Client: Which surface of the target, a VanZ like family protein from Roseobacteraceae, does this 63-residue minibinder cover? These are the two starting sequences.
Target: MTQRITTVLTLALALTIAWGTLSPPGGAGIPWPLSDKQIHALAFCLLVLPLSLTRPASIRWLAPCAFAYGAAIELIQPFVGRSAEWGDLLADGIGIAIGIVPGLIRARLGRAA
Starting binder: SPEAFARVFGGLTTTTLRFVELIAKPDAGDDDGADELEEDVFRSLMANVELLARAIAADAASQ

Modelled complex:
């Protein structure tokens, strides 16, 4: 069950990120209190968090793959009428770095035991 | 729509945090309680996946 939840949750988050970032521009802001940079950081943090916790050995490929996914989205955004922003990619990277930390801690504690 | 994104992303955020709590809490005495929480997390996840699918379809239909 845990691996099933991890897989589905990661895929759902990846699809939500692509849908939200690649949809045609709707206006100046998002209807909730977070800024665009905060949403990018939170989304990518959540994207990597489940797999980092359940399979910490995967972090070595997960972190670069998630960052590459964010970079690919930025490259695609001009084709859907949005601007590519370096700040968004930086926020993605910060989110990934935060999201892998609990998995790294858990792996270290499990190995020490 | 921005409202649909907020609902879907908010739901997935909540489900992710509940899943983290499930993984982080060792249940030393009662595995049945852990199984029920895991089932609740999975059910919540499936509801959020359906919201995502319906939101995408609604955006596509509006174009």

Consultant: Mostly a greasy one, built from the target's helices. Two binder helices lie on it. Helix 1 sets Phe5 against target Thr16, Trp19, Gly20 and Ile39, Phe9 against Trp32, Leu42, Ala43 and Leu46, and Phe19 against Ile5, Leu9 and Pro50. Helix 2 adds Leu45 on target Ile5, Val8 and Leu9, and Leu52 on Thr16 and Trp19. Polar contacts sit at the edges: binder Glu38 hydrogen-bonds to target Thr2, and binder Asp59 to target Trp19.

Client: How firm is any of this?

Consultant: Every structure and outcome here is computed by a prediction model, and no assay has measured binding. Whether any of these designs really binds is unknown. Each variant is compared with the running best and replaces it only if predicted better.

Client: Start with E21R, in helix 1. Glu21 has no steady contact with the target. How does the swap compare with the running best?

Consultant: It probably matches it, so Glu21 stays. Arg21 doesn't reach the target either, though the backbone of binder Ile23 gains a hydrogen bond to target Arg106. Reversing a charge that touches nothing would plausibly change little.

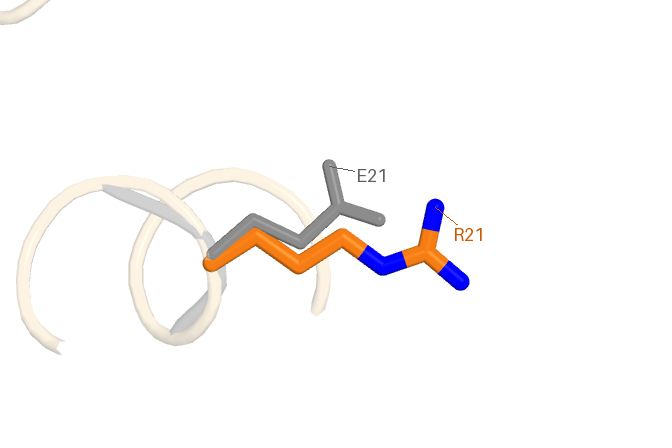
E21R close-up, with the old side chain in gray and the new one in orange; no target residue, which would be blue, is close enough to be drawn. The close-ups each come from a single predicted structure, whose polar contacts are dashed; the description keeps to bonds found in a majority of the models.

Client: Next, S44T + L45M in helix 2. Ser44 makes no steady contact, while Leu45 packs against target Ile5, Val8 and Leu9. True or false: relative to the running best, the pair would favor binding.

Consultant: True, by a plain margin in the predictions, and both swaps are carried forward. Met45 keeps all three of Leu45's contacts, and Thr44 still touches nothing. Nearby, binder Leu52 and Ile56 both gain target Leu15, while binder Thr16 trades target Leu9 for Pro50. The added nonpolar contact may help, but the two swaps can't be separated.

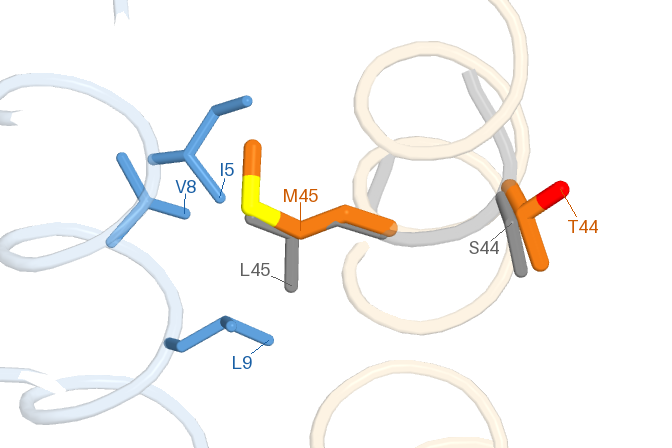
S44T and L45M beside target Ile5, Val8 and Leu9.

Client: Now three swaps in helix 1: A4E + F5L + V20T. Ala4 touches target Trp19, Phe5 sits among Thr16, Trp19, Gly20, Trp32 and Ile39, and Val20 meets Leu49 and Leu53. Is the variant stickier?

Consultant: No, it is predicted to be far less sticky. The model loses confidence in how the binder docks, so no new contacts can be read. A charge at 4, a smaller side chain at 5 and a more polar one at 20 could each hurt a greasy surface; the trial doesn't say which does.

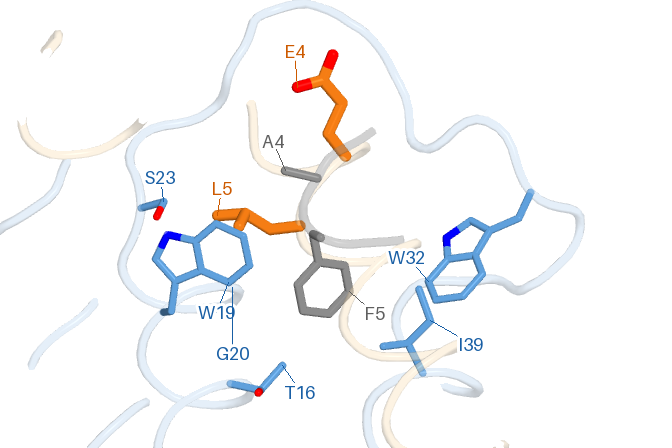
A4E and F5L laid onto the earlier pose, near target Thr16, Trp19, Gly20, Ser23, Trp32 and Ile39.

Client: Another helix 1 trio: F9R + T13S + F19Y. Phe9 contacts target Thr16, Trp32, Leu42, Ala43 and Leu46; Thr13 contacts Leu46; Phe19 contacts Thr2, Ile5, Thr6, Leu9, Pro50 and Thr54. Which way does affinity move?

Consultant: Downward, and by a lot, in the predictions. Again no trustworthy docked arrangement emerges. Placing a charged Arg among target Trp32, Leu42 and Leu46 is a likely problem, but the other two swaps could contribute.

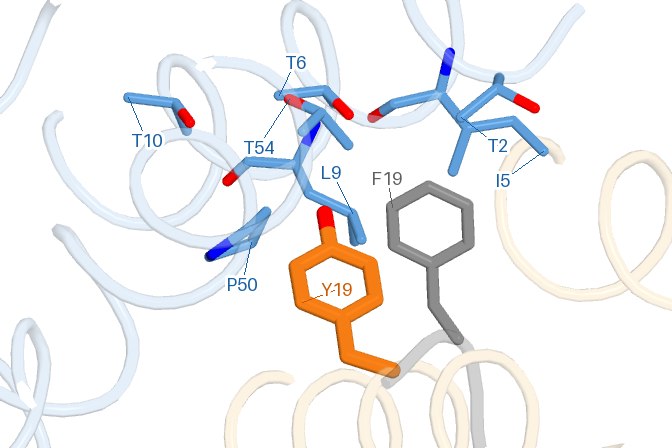
F19Y laid onto the earlier pose, near target Thr2, Ile5, Thr6, Leu9, Thr10, Pro50 and Thr54.

Client: A single swap, L37F, near the start of helix 2. Leu37 has no steady target contact. Would this be considered affinity-maturing?

Consultant: No, it is predicted to erode affinity severely. The docked position becomes uncertain even though Leu37 never touched the target. Contacts don't explain that; the larger aromatic ring may disturb the binder itself.

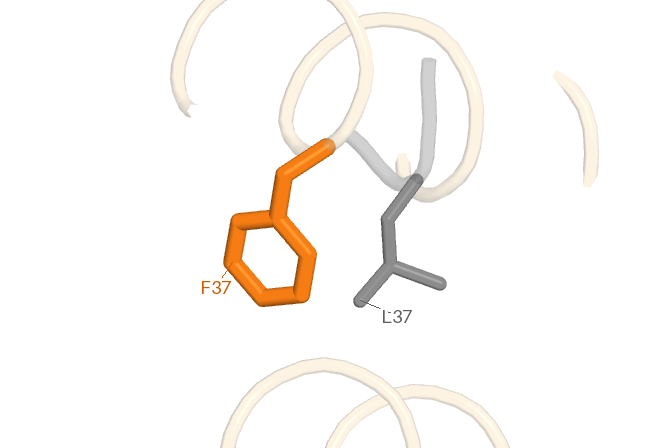
L37F laid onto the earlier pose, with no target residue close enough to be drawn.

Client: M45S + A55M, both in helix 2. Met45 packs on target Ile5, Val8 and Leu9, and Ala55 on Trp19. How does the variant compare?

Consultant: It probably underperforms the running best by a wide margin, with no reliable pose to inspect. Ser45 is small and polar where the target offers three nonpolar side chains, which would fit the loss. The bulkier Met55 beside target Trp19 may matter too.

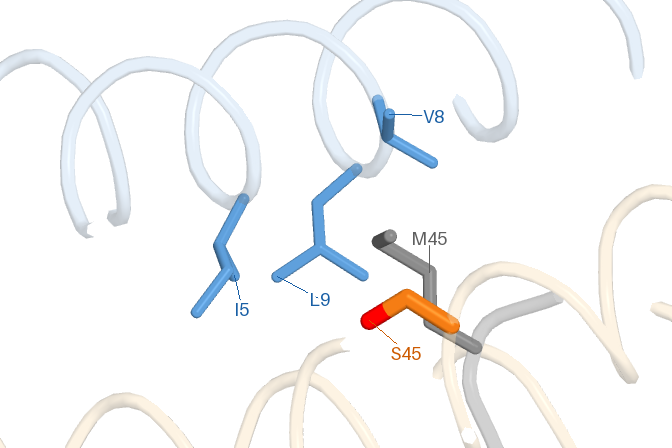
M45S beside target Ile5, Val8 and Leu9.

Client: F9Y on its own. Phe9, in helix 1, still contacts target Thr16, Trp32, Leu42, Ala43 and Leu46. True or false: this swap would favor binding.

Consultant: False; it is predicted to disfavor binding strongly. The binder shifts to a different pose, in which Tyr9 has no steady target contact. Tyr is Phe plus a hydroxyl, so the likely trouble is a polar group in a mostly nonpolar pocket.

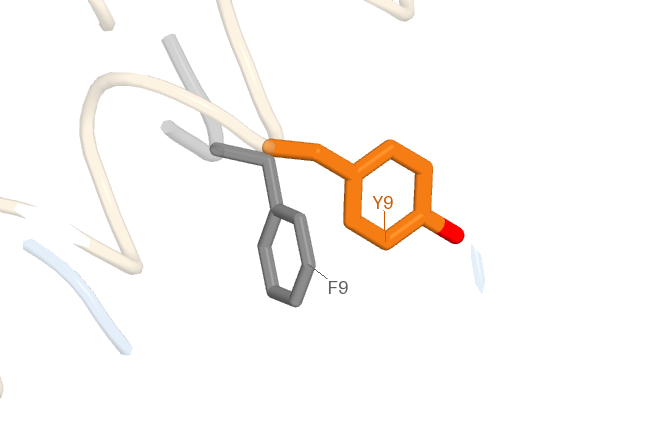
F9Y in the new pose with the old binder laid over it, and no target residue close enough to be drawn.

Client: L52M, also alone. Leu52, in helix 2, packs against target Ala12, Leu15, Thr16 and Trp19. Does it make the binder stickier?

Consultant: No, much less sticky by prediction, and the docking becomes unclear. Both side chains are nonpolar and similar in size, so the contacts don't explain so large a drop. Met's more flexible chain may fill this spot less well.

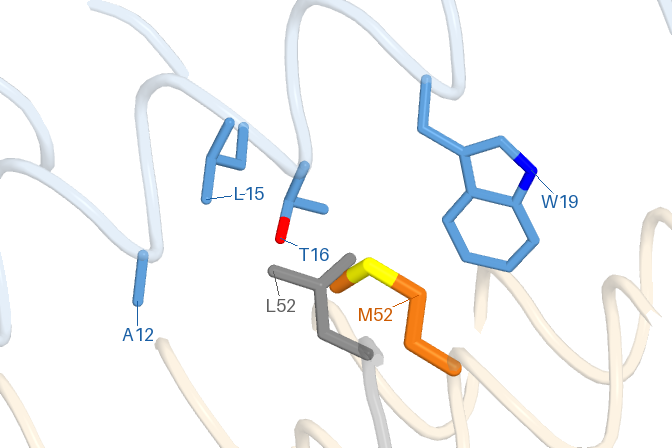
L52M beside target Ala12, Leu15, Thr16 and Trp19.

Client: M45I + D59E in helix 2. Met45 has the same three contacts as before, and Asp59 hydrogen-bonds to target Trp19 and packs on it. Where does affinity go?

Consultant: Downward, with a large predicted loss and no dependable pose. Ile45 is still nonpolar but branches close to the backbone, and Glu59 keeps the charge on a longer chain. Either change in shape could be at fault.

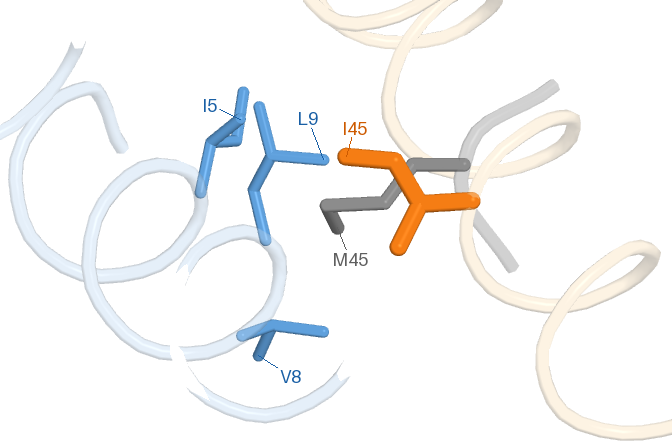
M45I beside target Ile5, Val8 and Leu9.

Client: A4P + F5I + F19H, all in helix 1. Ala4 touches target Trp19, and Phe5 and Phe19 occupy the same pockets as before. Does this mature affinity?

Consultant: No, it is expected to erode affinity heavily, and the model can't place the binder with confidence. Two aromatic anchors are replaced at once, one by a smaller side chain and one by a more polar ring. Pro4 may also strain the helix, so the blame stays shared.

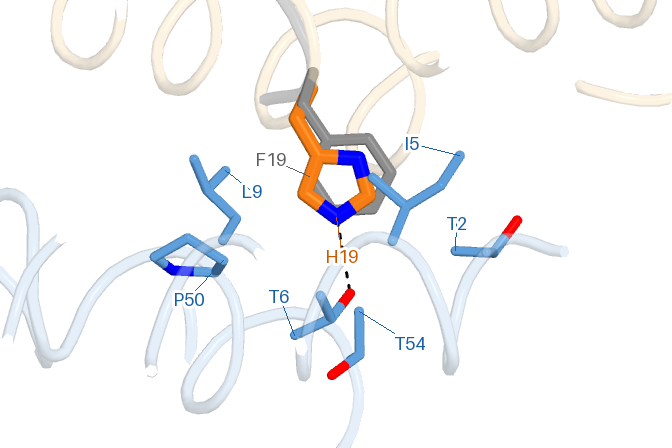
F19H beside target Thr2, Ile5, Thr6, Leu9, Pro50 and Thr54.

Client: P2I + V49P. Pro2, at the start of helix 1, just brushes target Ala28; Val49, in helix 2, just brushes Val8 and Ala12. How does that compare?

Consultant: It probably falls far short of the running best, again without a settled pose. The contacts at stake are slight, so they hardly account for it. Proline usually disrupts a helix, which makes Pro49 a suspect, though P2I isn't cleared.

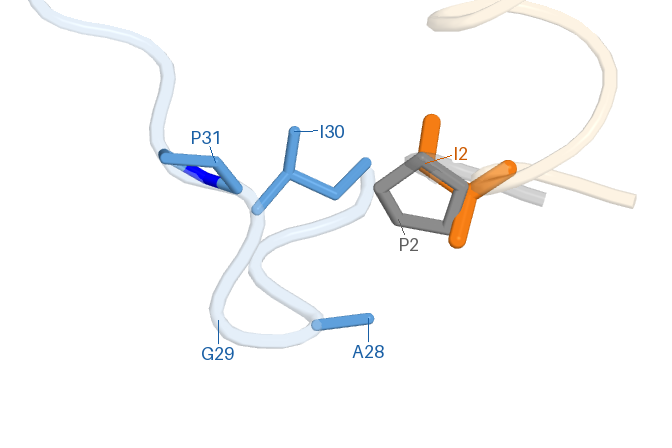
P2I beside target Ala28, Gly29, Ile30 and Pro31.

Client: F19N + I56M, one in each helix. Phe19 packs on target Thr2, Ile5, Thr6, Leu9, Pro50 and Thr54, and Ile56 on Leu15 and Trp19. True or false: the pair would favor binding.

Consultant: False; the predicted effect is strongly unfavorable, and the interface can't be modelled confidently. Asn19 is smaller and polar where a large nonpolar ring had been, a plausible cause. I56M comes along with it, so its share is unknown.

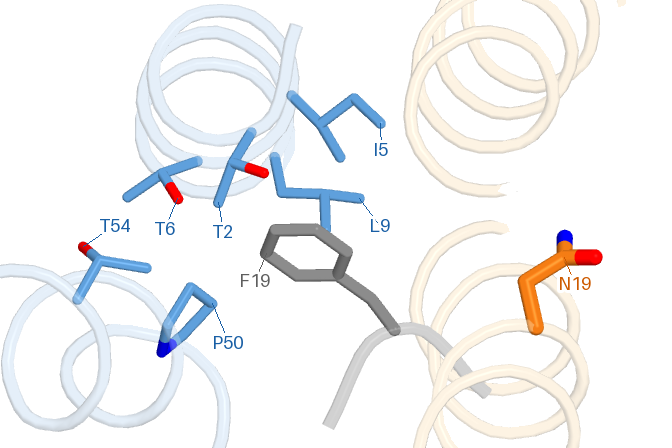
F19N laid onto the earlier pose, near target Thr2, Ile5, Thr6, Leu9, Pro50 and Thr54.

Client: A4S + M45Y. Ala4, in helix 1, touches target Trp19; Met45, in helix 2, packs on Ile5, Val8 and Leu9. Stickier or not?

Consultant: Much less sticky, according to the predictions, with no clear binding mode. Tyr45 brings a bulky ring and a hydroxyl to a spot held by a slimmer nonpolar chain, which may not fit. Ser4 adds a little polarity beside Trp19, and its effect isn't isolated.

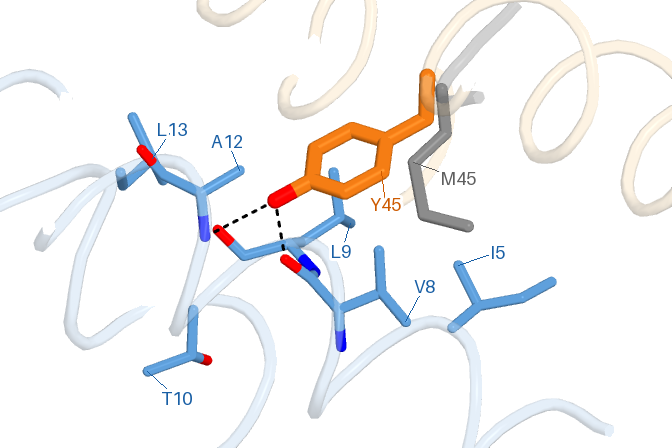
M45Y beside target Ile5, Val8, Leu9, Thr10, Ala12 and Leu13.

Client: P26R, near the end of helix 1. Pro26 has no steady target contact. Which direction does affinity move?

Consultant: Upward, plainly, in the predictions, and Arg26 is carried forward. Arg26 itself touches nothing on the target. Its neighbors do more: binder Asp27 forms a salt bridge with target Arg106, Ile23 packs on that same Arg, and Pro2 packs on target Ala28, while Phe19 loses Thr6. The opposite charges of Asp27 and Arg106 probably help.

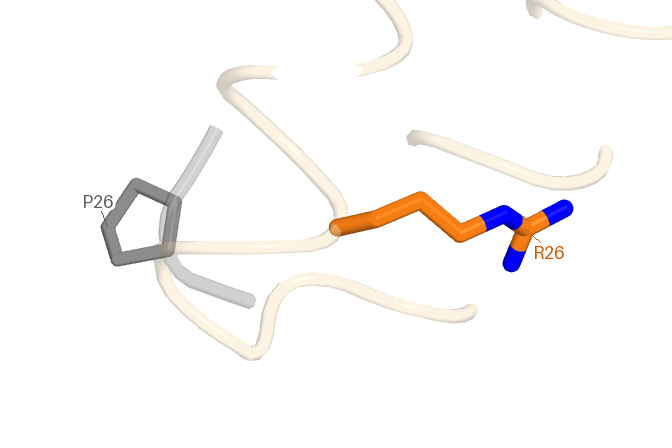
P26R in the new pose with the old binder laid over it, and no target residue close enough to be drawn.

Client: Three swaps in helix 2: A34V + L37F + M45L. Ala34 and Leu37 have no steady target contact; Met45 packs on Ile5, Val8 and Leu9. Is this an affinity-maturing change?

Consultant: Yes, it is predicted to mature affinity by a plain margin, and all three swaps are carried forward. Leu45 keeps Met45's contacts, while Val34 and Phe37 still touch nothing. Elsewhere, binder Leu12 gains target Thr16 and Glu38 gains Ile5, but Pro2, Thr16 and Val20 each lose a contact. That mix doesn't explain the gain. L37F alone was predicted to be harmful, so its effect seems to depend on the surrounding sequence.

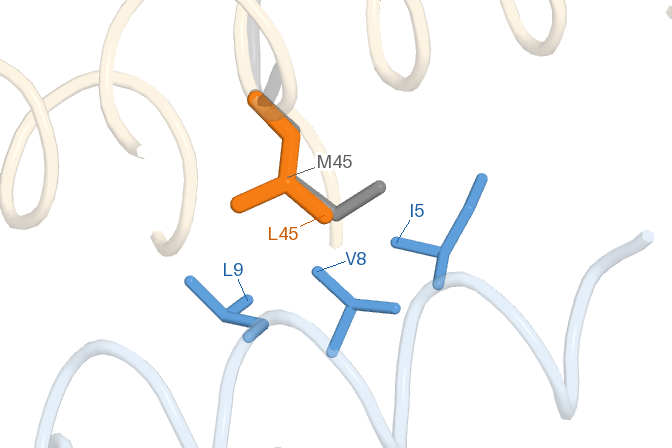
M45L beside target Ile5, Val8 and Leu9.

Client: T16V in helix 1. The binder's Thr16 packs on target Leu9 and Leu46. How does it compare?

Consultant: It probably matches the running best, which keeps Thr16. Val16 holds both contacts and adds target Leu49, and binder Thr15 picks up Leu9. The two side chains are similar in size, which may be why so little changes.

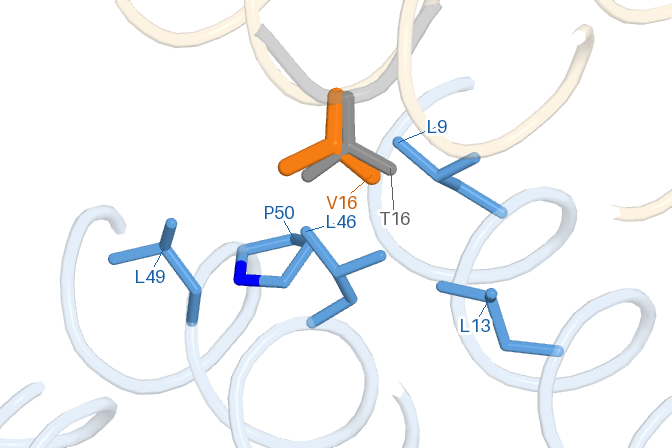
T16V beside target Leu9, Leu13, Leu46, Leu49 and Pro50.

Client: F5V + A28K + L52I. Phe5 packs on target Thr16, Trp19, Gly20 and Ile39; the binder's Ala28 grazes Arg111; Leu52 packs on Leu15, Thr16 and Trp19. True or false: this would favor binding.

Consultant: False; it is predicted to disfavor binding, by a plain margin. Val5 keeps only Trp19 and Gly20, Lys28 touches nothing, and Ile52 loses Thr16 and Trp19 while gaining Ala12. The smaller Val5 probably covers less of the pocket, but the three swaps aren't separated.

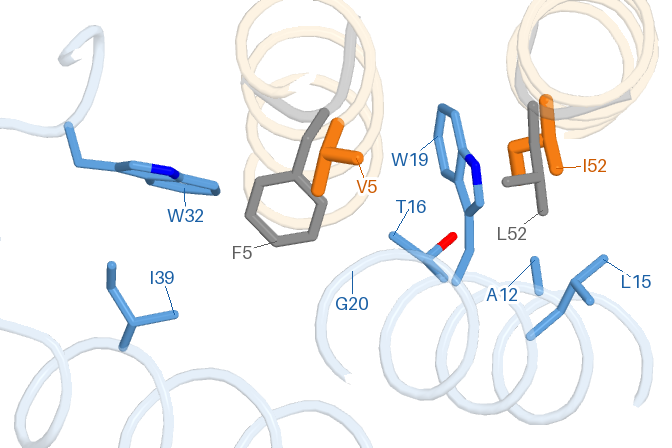
F5V and L52I beside target Ala12, Leu15, Thr16, Trp19, Gly20, Trp32 and Ile39.

Client: A6V, in helix 1. Ala6 packs on target Trp32. Does the swap make the binder stickier?

Consultant: No, about equally sticky by prediction, so Ala6 stays. Val6 rests on the same Trp32 and reaches no other target residue. The slightly larger nonpolar side chain seems to be tolerated without adding anything.

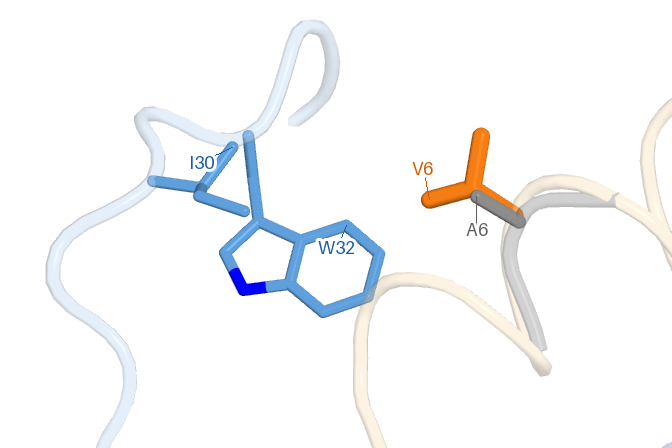
A6V beside target Ile30 and Trp32.

Client: Which design finishes as the best, then?

Consultant: The one carrying P26R, A34V, L37F and S44T, with position 45 back to its original Leu. It is predicted to be far better than the starting design, with a confidently modelled interface.
Final binder: SPEAFARVFGGLTTTTLRFVELIAKRDAGDDDGVDEFEEDVFRTLMANVELLARAIAADAASQ

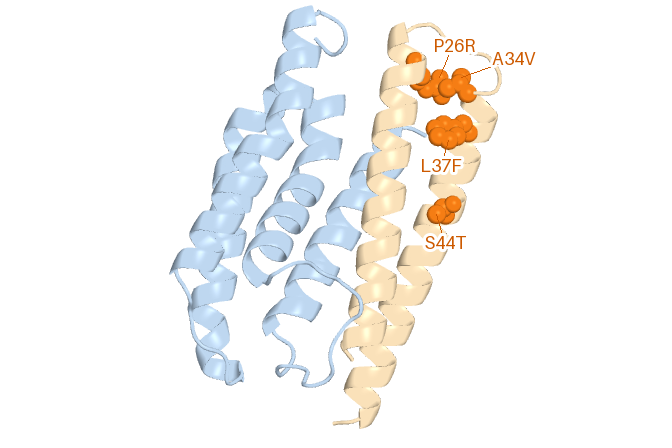
The whole final complex, with the target in pale blue, the binder in pale orange and the side chains that differ from the start as orange spheres.

Client: What does this target want from a binder?

Consultant: The predictions favor large nonpolar side chains on both helices. Phe9 has the clearest case: even Tyr, tried alone, is predicted to be far worse. Phe is also favored at 5, where Leu, Ile and Val all appear in losing variants, and at 19, where Tyr, His and Asn do. Those swaps always came in combinations, so that evidence is weaker.

On helix 2, Leu52 looks demanding, since Met alone is predicted to cost a great deal. Position 45 accepts Leu or Met against target Ile5, Val8 and Leu9; Ser, Ile and Tyr appear only in losing pairs. Beside target Trp19, small Ala4 and Ala55 are the safer choices, again on combined evidence. Positions 6 and 16 are more forgiving, as Val roughly matches Ala6 and Thr16.

Client: And the polar positions?

Consultant: Keep them at the rim. Glu38 on target Thr2, Asp59 on Trp19 and Asp27 on Arg106 all persist in the final model, although none was tested alone. Residues that miss the target still matter: P26R is predicted to help by itself, and L37F fails alone yet belongs to a winning set. What the predictions advise against is putting charge or extra polarity into the greasy center, shrinking its aromatic anchors, or placing proline within the helices, though the proline evidence comes only from combined swaps.